# Side-chain substitutions in a minibinder for the anillin PH domain

The target, the PH domain of Xenopus laevis anillin: SVEDKGFLTMFEDVSGFGAWHRRWCVLSGYCISYWTYPDDEKRKKPIGRINLANCTSRKIEPANREFCARPNTFELITVRPQREGDRETLVSQCRDTLCVTKNWLSADTKEERNLWMQKLNQFLV

The starting binder, 84 residues long: QREKGEPWSPEEERRKVEEALQLVRQMMKLVMAGNPADKEEWKRLIRELIPLEKEVIRRIQDEEIAKAIEDNLEYVQRVLKQLQ

Here is the predicted structure of the unmutated complex.
Amino acid sequence: SVEDKGFLTMFEDVSGFGAWHRRWCVLSGYCISYWTYPDDEKRKKPIGRINLANCTSRKIEPANREFCARPNTFELITVRPQREGDRETLVSQCRDTLCVTKNWLSADTKEERNLWMQKLNQFLV
Amino acid sequence: QREKGEPWSPEEERRKVEEALQLVRQMMKLVMAGNPADKEEWKRLIRELIPLEKEVIRRIQDEEIAKAIEDNLEYVQRVLKQLQ
Repeated sequence: SVEDKGFLTMFEDVSGFGAWHRRWCVLSGYCISYWTYPDDEKRKKPIGRINLANCTSRKIEPANREFCARPNTFELITVRPQREGDRETLVSQCRDTLCVTKNWLSADTKEERNLWMQKLNQFLV
Repeated sequence: QREKGEPWSPEEERRKVEEALQLVRQMMKLVMAGNPADKEEWKRLIRELIPLEKEVIRRIQDEEIAKAIEDNLEYVQRVLKQLQ
């Protein structure tokens, strides 16, 4: 079932440059799936997914503001086995047999961020 | 509308974009590590990156890359402001 949905602004690698993009995010089935617009949720495949089964943190933490520079941001780190063709990006480091991705997701308010963190932490326990 | 300077040749454009990419990669390695001890090094990289990105935005012909650089510039300027 759907546990949470709403806009989050995500930090992404765009042609080797970092950029923040606003995404409609849905937490369901151990994944955060995201689209550009809410109406796309029922019409299109998601642009991407974050698989919470790959999250290695015991607890989701707020992002470090000194490096992030966007308020109301939380950090979610995932680790998965490296696949053929995987390349390093600004947000993913692949070495040996593993790829580690750091995800920054920013809500519009602190209350919304805290709610997302609360819901996500329930999946990690 | 961004203000335009005189365009580079395609070869020089590629070199300038690569210079910017190298600085972004160095900066982001420190960001991903998240070590407070790296803060001054990170600031130095940002201060070098910003004028380069501004110059690239003014002279680049590739609009897709221009947009990506504009978005990155917004991010790094926000970072520098927070570090003040």

Three binder helices faced a largely nonpolar site. The target offered a hairpin carrying Phe11, Phe17 and Trp20, a helical stretch around Glu66 and Phe67, and a patch formed by Leu90, Val91, Lys102 and Trp104.

Nothing here was measured; all structures and outcomes were computed predictions. Each trial altered the best design so far, the incumbent, and was compared with it.

## 1. Positions 32 and 75

The predicted consequence of glutamate in place of both Met32 and Tyr75 was greatly weakened binding. Met32 had rested against the target's Val91 and Lys102, and Tyr75 against its Phe11 and Trp20. The variant could not be placed reliably. Burying charge was probably costly, but this trial could not apportion the blame.

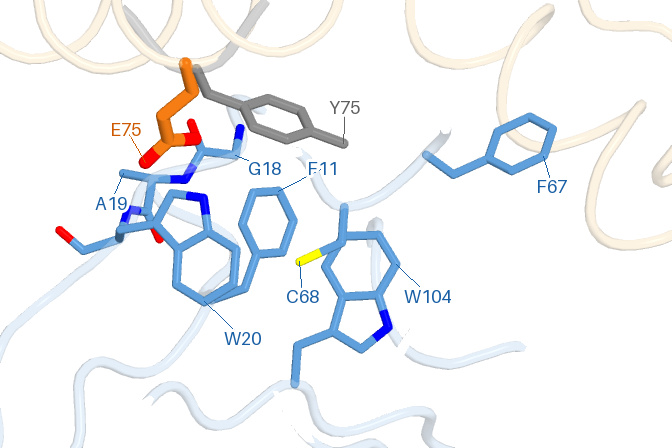
Glutamate (orange) in place of Tyr75 (gray), overlaid on the incumbent's pose, with target residues in blue, including Phe11, Trp20 and Phe67. Throughout, dashed lines are the polar contacts of just the one model drawn; only those that persist from model to model count as bonds in the text.

## 2. Position 32

As I read the prediction, phenylalanine in place of Met32 was a non-event for binding. The new residue kept the contacts with target Val91 and Lys102, including a backbone hydrogen bond to the latter, and added Ser92, Gln93 and Val100. Touching more of the target brought no clear benefit, so methionine stayed.

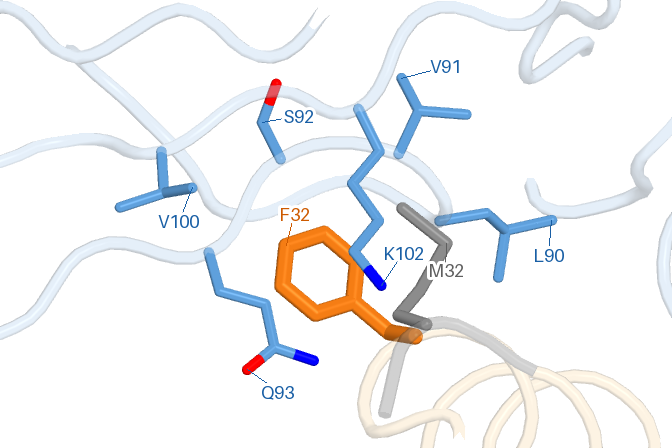
Phenylalanine in place of Met32, with target Val91, Ser92, Gln93, Val100 and Lys102.

## 3. Position 69

With glutamine in place of Ile69, predicted binding suffered badly. Isoleucine had packed against target Phe17, and no dependable complex emerged without it. A polar amide was presumably a poor partner for that ring.

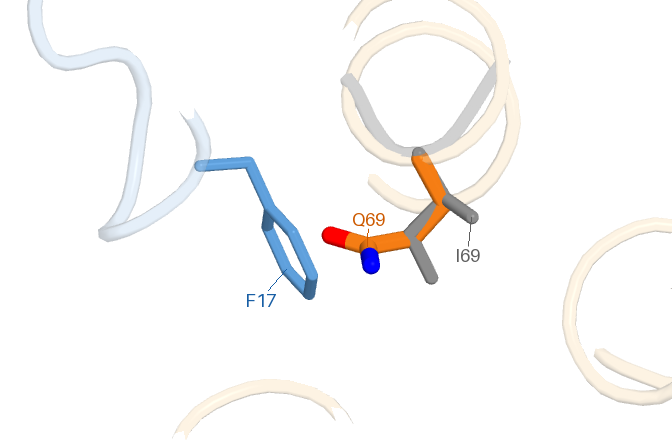
Glutamine in place of Ile69, overlaid on the incumbent's pose beside target Phe17.

## 4. Positions 68 and 79

In this model, leucine in place of Ala68 and isoleucine in place of Val79 appeared to leave the binder far worse at binding. The original residues had touched target Phe17 and Ala69, respectively; the variant's placement was uncertain. Both substitutions added bulk, so either might have crowded the interface.

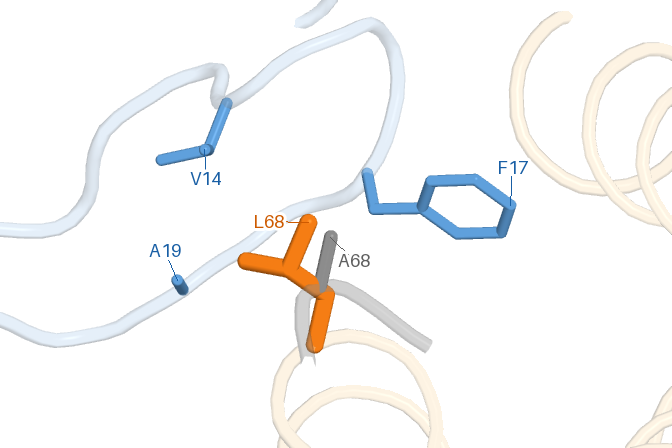
Leucine in place of Ala68, with target Val14, Phe17 and Ala19.

## 5. Positions 20 and 32

Within the binding region, phenylalanine in place of Ala20 and isoleucine in place of Met32 strongly disfavored predicted binding. Ala20 had adjoined target Phe17, and Met32 target Val91 and Lys102, but no convincing arrangement remained. The added ring may have lacked room, or isoleucine's branch near the backbone may have fitted poorly.

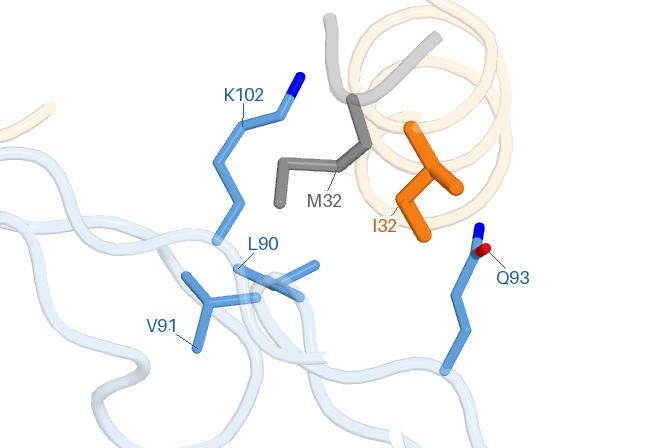
Isoleucine in place of Met32, overlaid on the incumbent's pose near target Leu90, Val91 and Lys102.

## 6. Position 71

The expected effect of leucine in place of Asp71 was that binding got neither stronger nor weaker. Aspartate had only grazed target Gly18, Ala19 and His21, whereas leucine settled against the last two. This position seemed peripheral, and aspartate was retained.

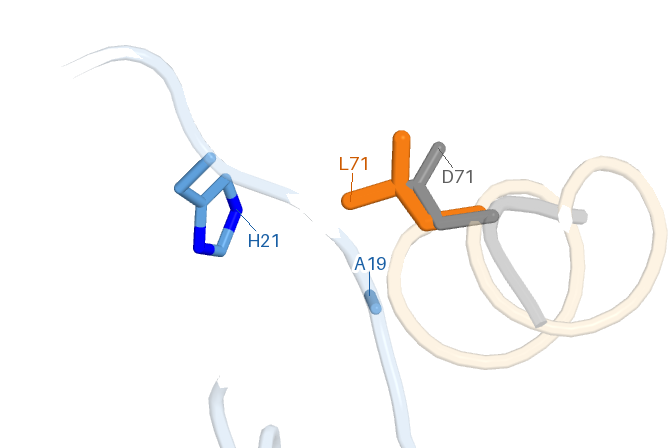
Leucine in place of Asp71, with target Ala19 and His21.

## 7. Position 68

Leucine in place of Ala68, now alone, had the computed consequence of much weaker binding. Alanine had fitted against target Phe17, while the variant had no trustworthy placement. This substitution could therefore account for the loss in trial 4, probably because space beside the ring was tight.

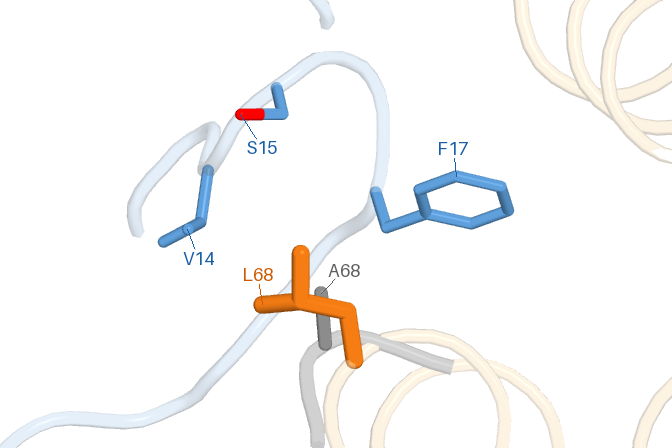
Leucine in place of Ala68, with target Val14, Ser15 and Phe17.

## 8. Positions 72 and 79

To my eye, valine in place of Asn72 with leucine in place of Val79 was a large loss for predicted binding. Asn72 had touched target Phe17 and hydrogen-bonded to the Gly18 backbone, while the binder's Val79 had met target Ala69. No reliable complex emerged. Valine's side chain cannot form hydrogen bonds, a plausible cause, although neither substitution was tested alone.

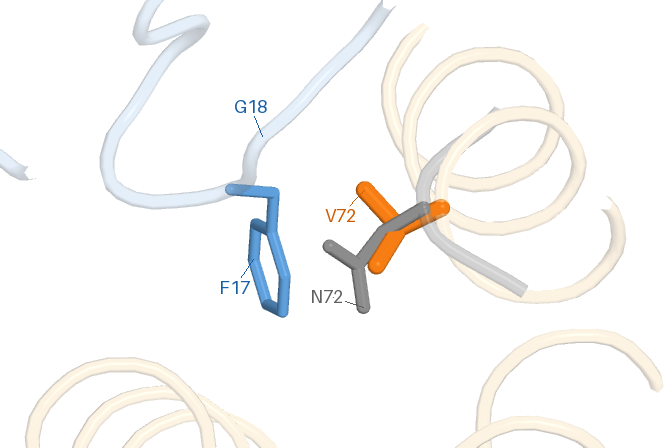
Valine in place of Asn72, overlaid on the incumbent's pose beside target Phe17 and Gly18.

## 9. Position 75

On the matter of glutamate in place of Tyr75, modelled binding suffered severely. Tyrosine had lain against target Phe11 and Trp20 and hydrogen-bonded to the Phe67 backbone; glutamate kept only the Trp20 contact. A carboxylate apparently suited these aromatic surroundings poorly, which could also explain trial 1.

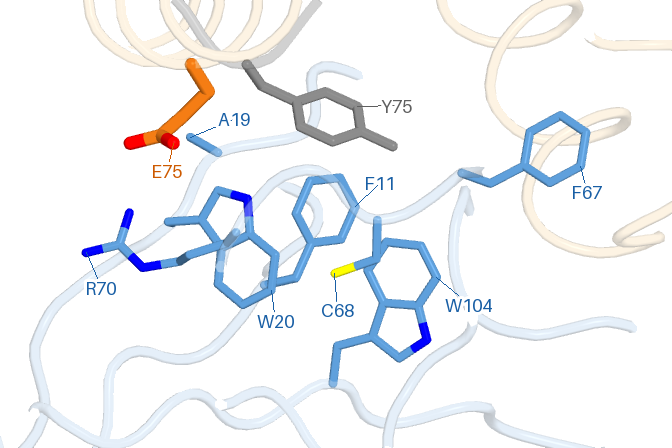
Glutamate in place of Tyr75, with target Phe11, Trp20 and Phe67.

## 10. Position 21

In the model, tyrosine in place of Leu21 appeared to make the design a far poorer binder. Leucine had covered target Gly16 and Phe17, but tyrosine reached only Gly16. Its rigid ring perhaps could not follow the turn of the hairpin.

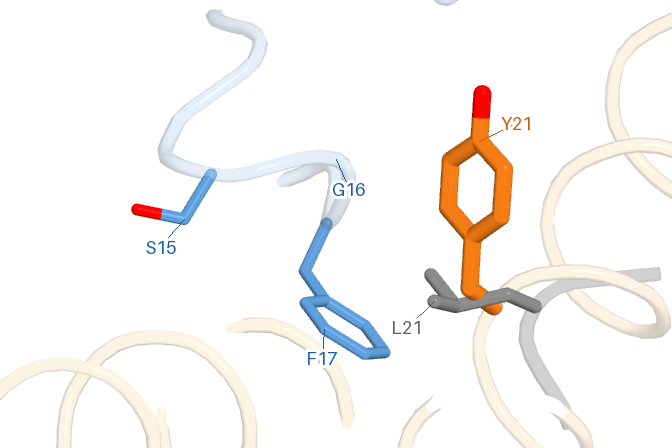
Tyrosine in place of Leu21, with target Ser15, Gly16 and Phe17.

## 11. Position 78

Aspartate in place of Arg78, within the binding region, was predicted to favor binding. Arginine had leaned on target Ala69 but held a positive charge near target Arg70. Aspartate scarcely reached Ala69, and the binder's Leu83 gained contact with target Glu66. Relief of charge repulsion probably outweighed the lost packing. This variant became the incumbent, and Asp78 was carried forward.

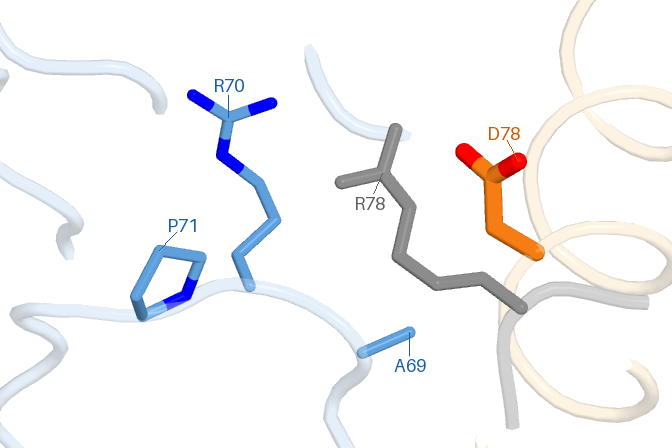
Aspartate in place of Arg78, with target Ala69, Arg70 and Pro71.

## 12. Position 75

The predicted effect of glutamine in place of Tyr75 was that binding got much weaker. The ring had contacted target Phe11 and Trp20, and without it the binder's position was uncertain. Since glutamine is neutral, charge alone seemed not to explain this position's sensitivity.

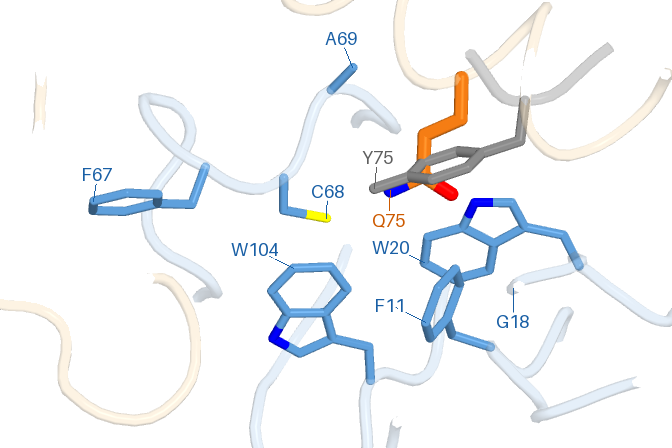
Glutamine in place of Tyr75, with target Phe11, Trp20 and Phe67.

## 13. Position 21

The modelled consequence of phenylalanine in place of Leu21 was sharply weakened binding. Like tyrosine, it kept target Gly16 and lost Phe17. The binder's Val31 also parted from target Phe67, and its Ala68 from target Val14, suggesting that a ring here disturbed the wider fit.

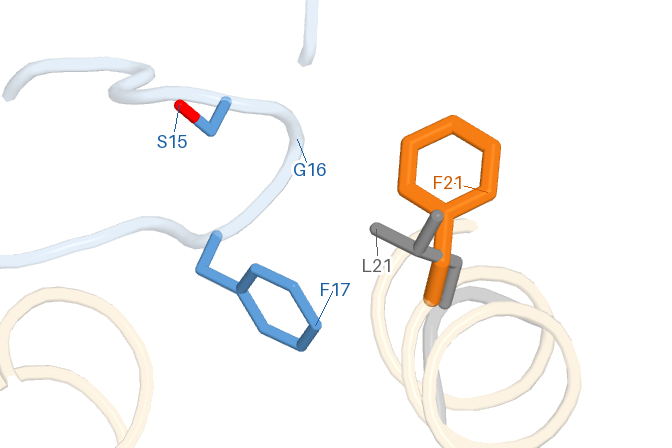
Phenylalanine in place of Leu21, with target Ser15, Gly16 and Phe17.

## 14. Positions 25 and 28

As I saw it, isoleucine in place of Arg25 with tyrosine in place of Met28 was a loss for predicted binding. Position 25 gave up a marginal contact with target Leu90. Tyrosine kept methionine's contact with that leucine, but exchanged target Phe11 for Thr89 and a hydrogen bond to the Gly18 backbone.

Elsewhere in the binder, Leu83 reached target Phe67, but Met32 lost its backbone hydrogen bond to target Lys102, and Val79 left target Ala69. The gains apparently did not repay the losses, and neither substitution could be singled out.

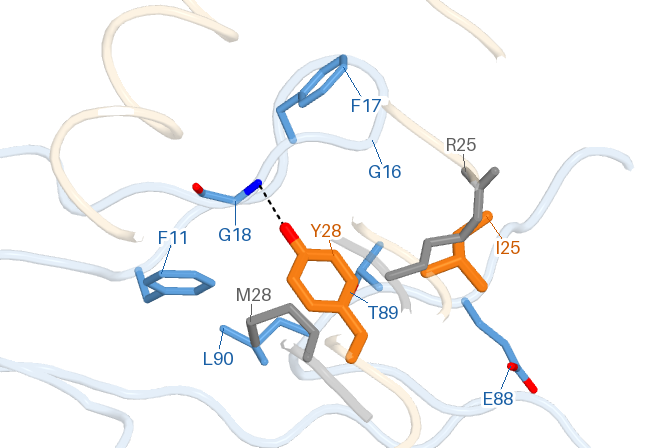
Tyrosine in place of Met28 and isoleucine in place of Arg25, with target Phe11, Gly18, Thr89 and Leu90.

## 15. Positions 24 and 34

As for serine in place of Val24 and glutamine in place of Gly34, computed binding was essentially unaffected. Serine kept target Phe17, lost Leu90 and hydrogen-bonded to the Gly16 backbone. Glutamine packed against target Phe67, which glycine had only brushed, and hydrogen-bonded to target Glu75. The binder's Met32 gained target Phe11, while its Leu83 lost target Glu66. These changes may have offset one another, and neither substitution was kept.

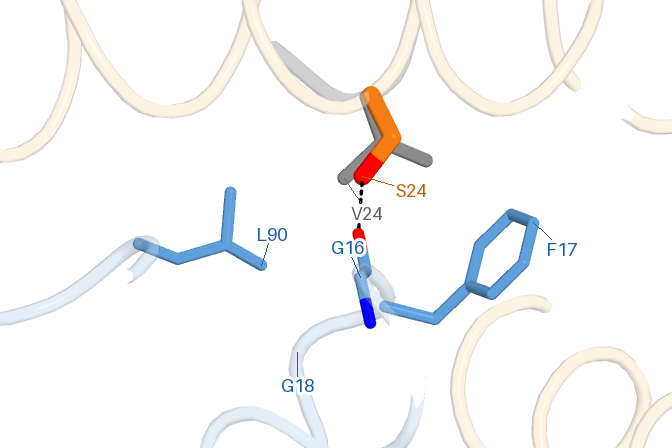
Serine in place of Val24, with target Gly16, Phe17 and Leu90.

## 16. Position 75

In this model, phenylalanine in place of Tyr75 appeared to leave the binder much worse at binding. Tyrosine had packed against target Phe11 and Trp20, yet keeping the ring did not secure a credible complex. The hydroxyl seemed to matter, although the incumbent's contacts did not show why: the starting design's hydrogen bond to target Phe67 was not evident there.

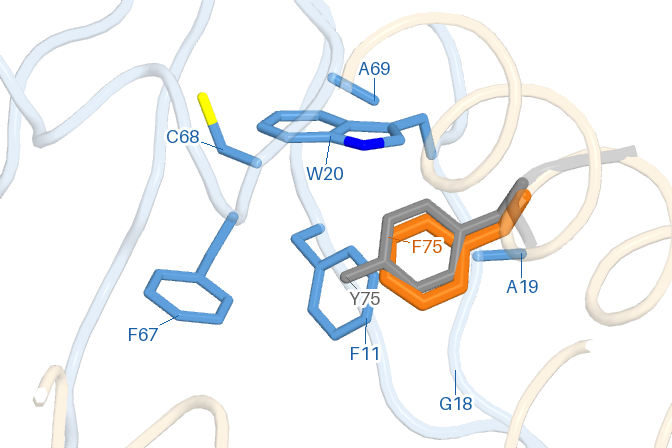
Phenylalanine in place of Tyr75, overlaid on the incumbent's pose among target Phe11, Trp20 and Phe67.

## 17. Positions 21 and 42

Within the binding region, arginine in place of Leu21 and isoleucine in place of Trp42 together favored predicted binding. Arginine preserved the contacts with target Gly16 and Phe17 and added a hydrogen bond to the Ser15 backbone. Isoleucine, like tryptophan, touched target Phe67. The binder's Met32 and Lys39 gained target Phe11 and Phe67, respectively, while its Val79 lost target Ala69.

Arginine's flexible chain may have followed the hairpin where rings could not, but the credit belonged to the pair. Both substitutions were kept.

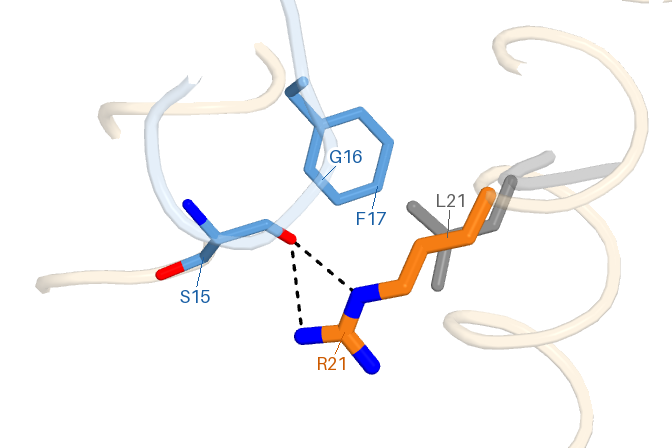
Arginine in place of Leu21, with target Ser15, Gly16 and Phe17.

## The resulting design

The best design overall carried Arg21, Ile42 and Asp78. It had a confidently modelled interface and was predicted to bind far better than the start.

Its sequence: QREKGEPWSPEEERRKVEEARQLVRQMMKLVMAGNPADKEEIKRLIRELIPLEKEVIRRIQDEEIAKAIEDNLEYVQDVLKQLQ

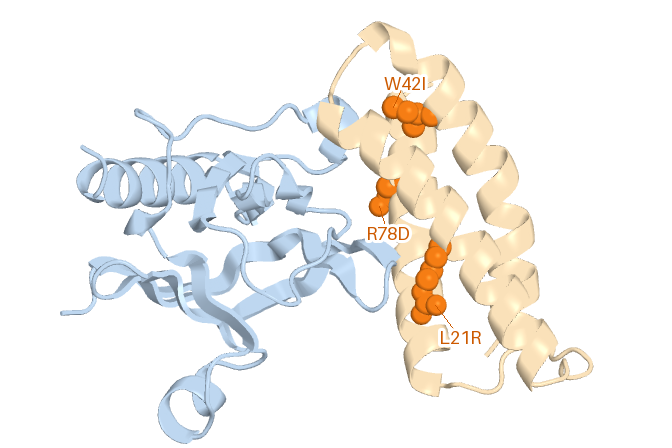
The whole final complex, with the target pale blue, the binder pale orange and side chains differing from the start as orange spheres.

## What this target wanted from a binder

The predictions favored a close enclosure of target Phe17 by the binder's Val17, Ala20, Arg21, Val24, Ala68, Ile69 and Asn72. They preferred a small residue at 68, a hydrophobic one at 69 and a flexible, nonaromatic one at 21. Support for a small residue at 20 and a hydrogen-bonding amide at 72 was less direct, coming from paired substitutions.

Against target Phe11 and Trp20, they favored tyrosine at 75, which in the final design again hydrogen-bonded to the target's Phe67 backbone. The binder's nonpolar Met28, Val31, Met32 and Ile42 covered the neighboring surface, and its Lys39 formed a salt bridge with target Glu66. Near target Arg70, aspartate was preferred at 78.

The choices to avoid, by these predictions, were rings at 21, bulk at 68, a polar amide at 69, positive charge at 78 and the loss of Tyr75, even to phenylalanine. Extra contacts at 32 or 71 were tolerated but brought no expected gain in binding.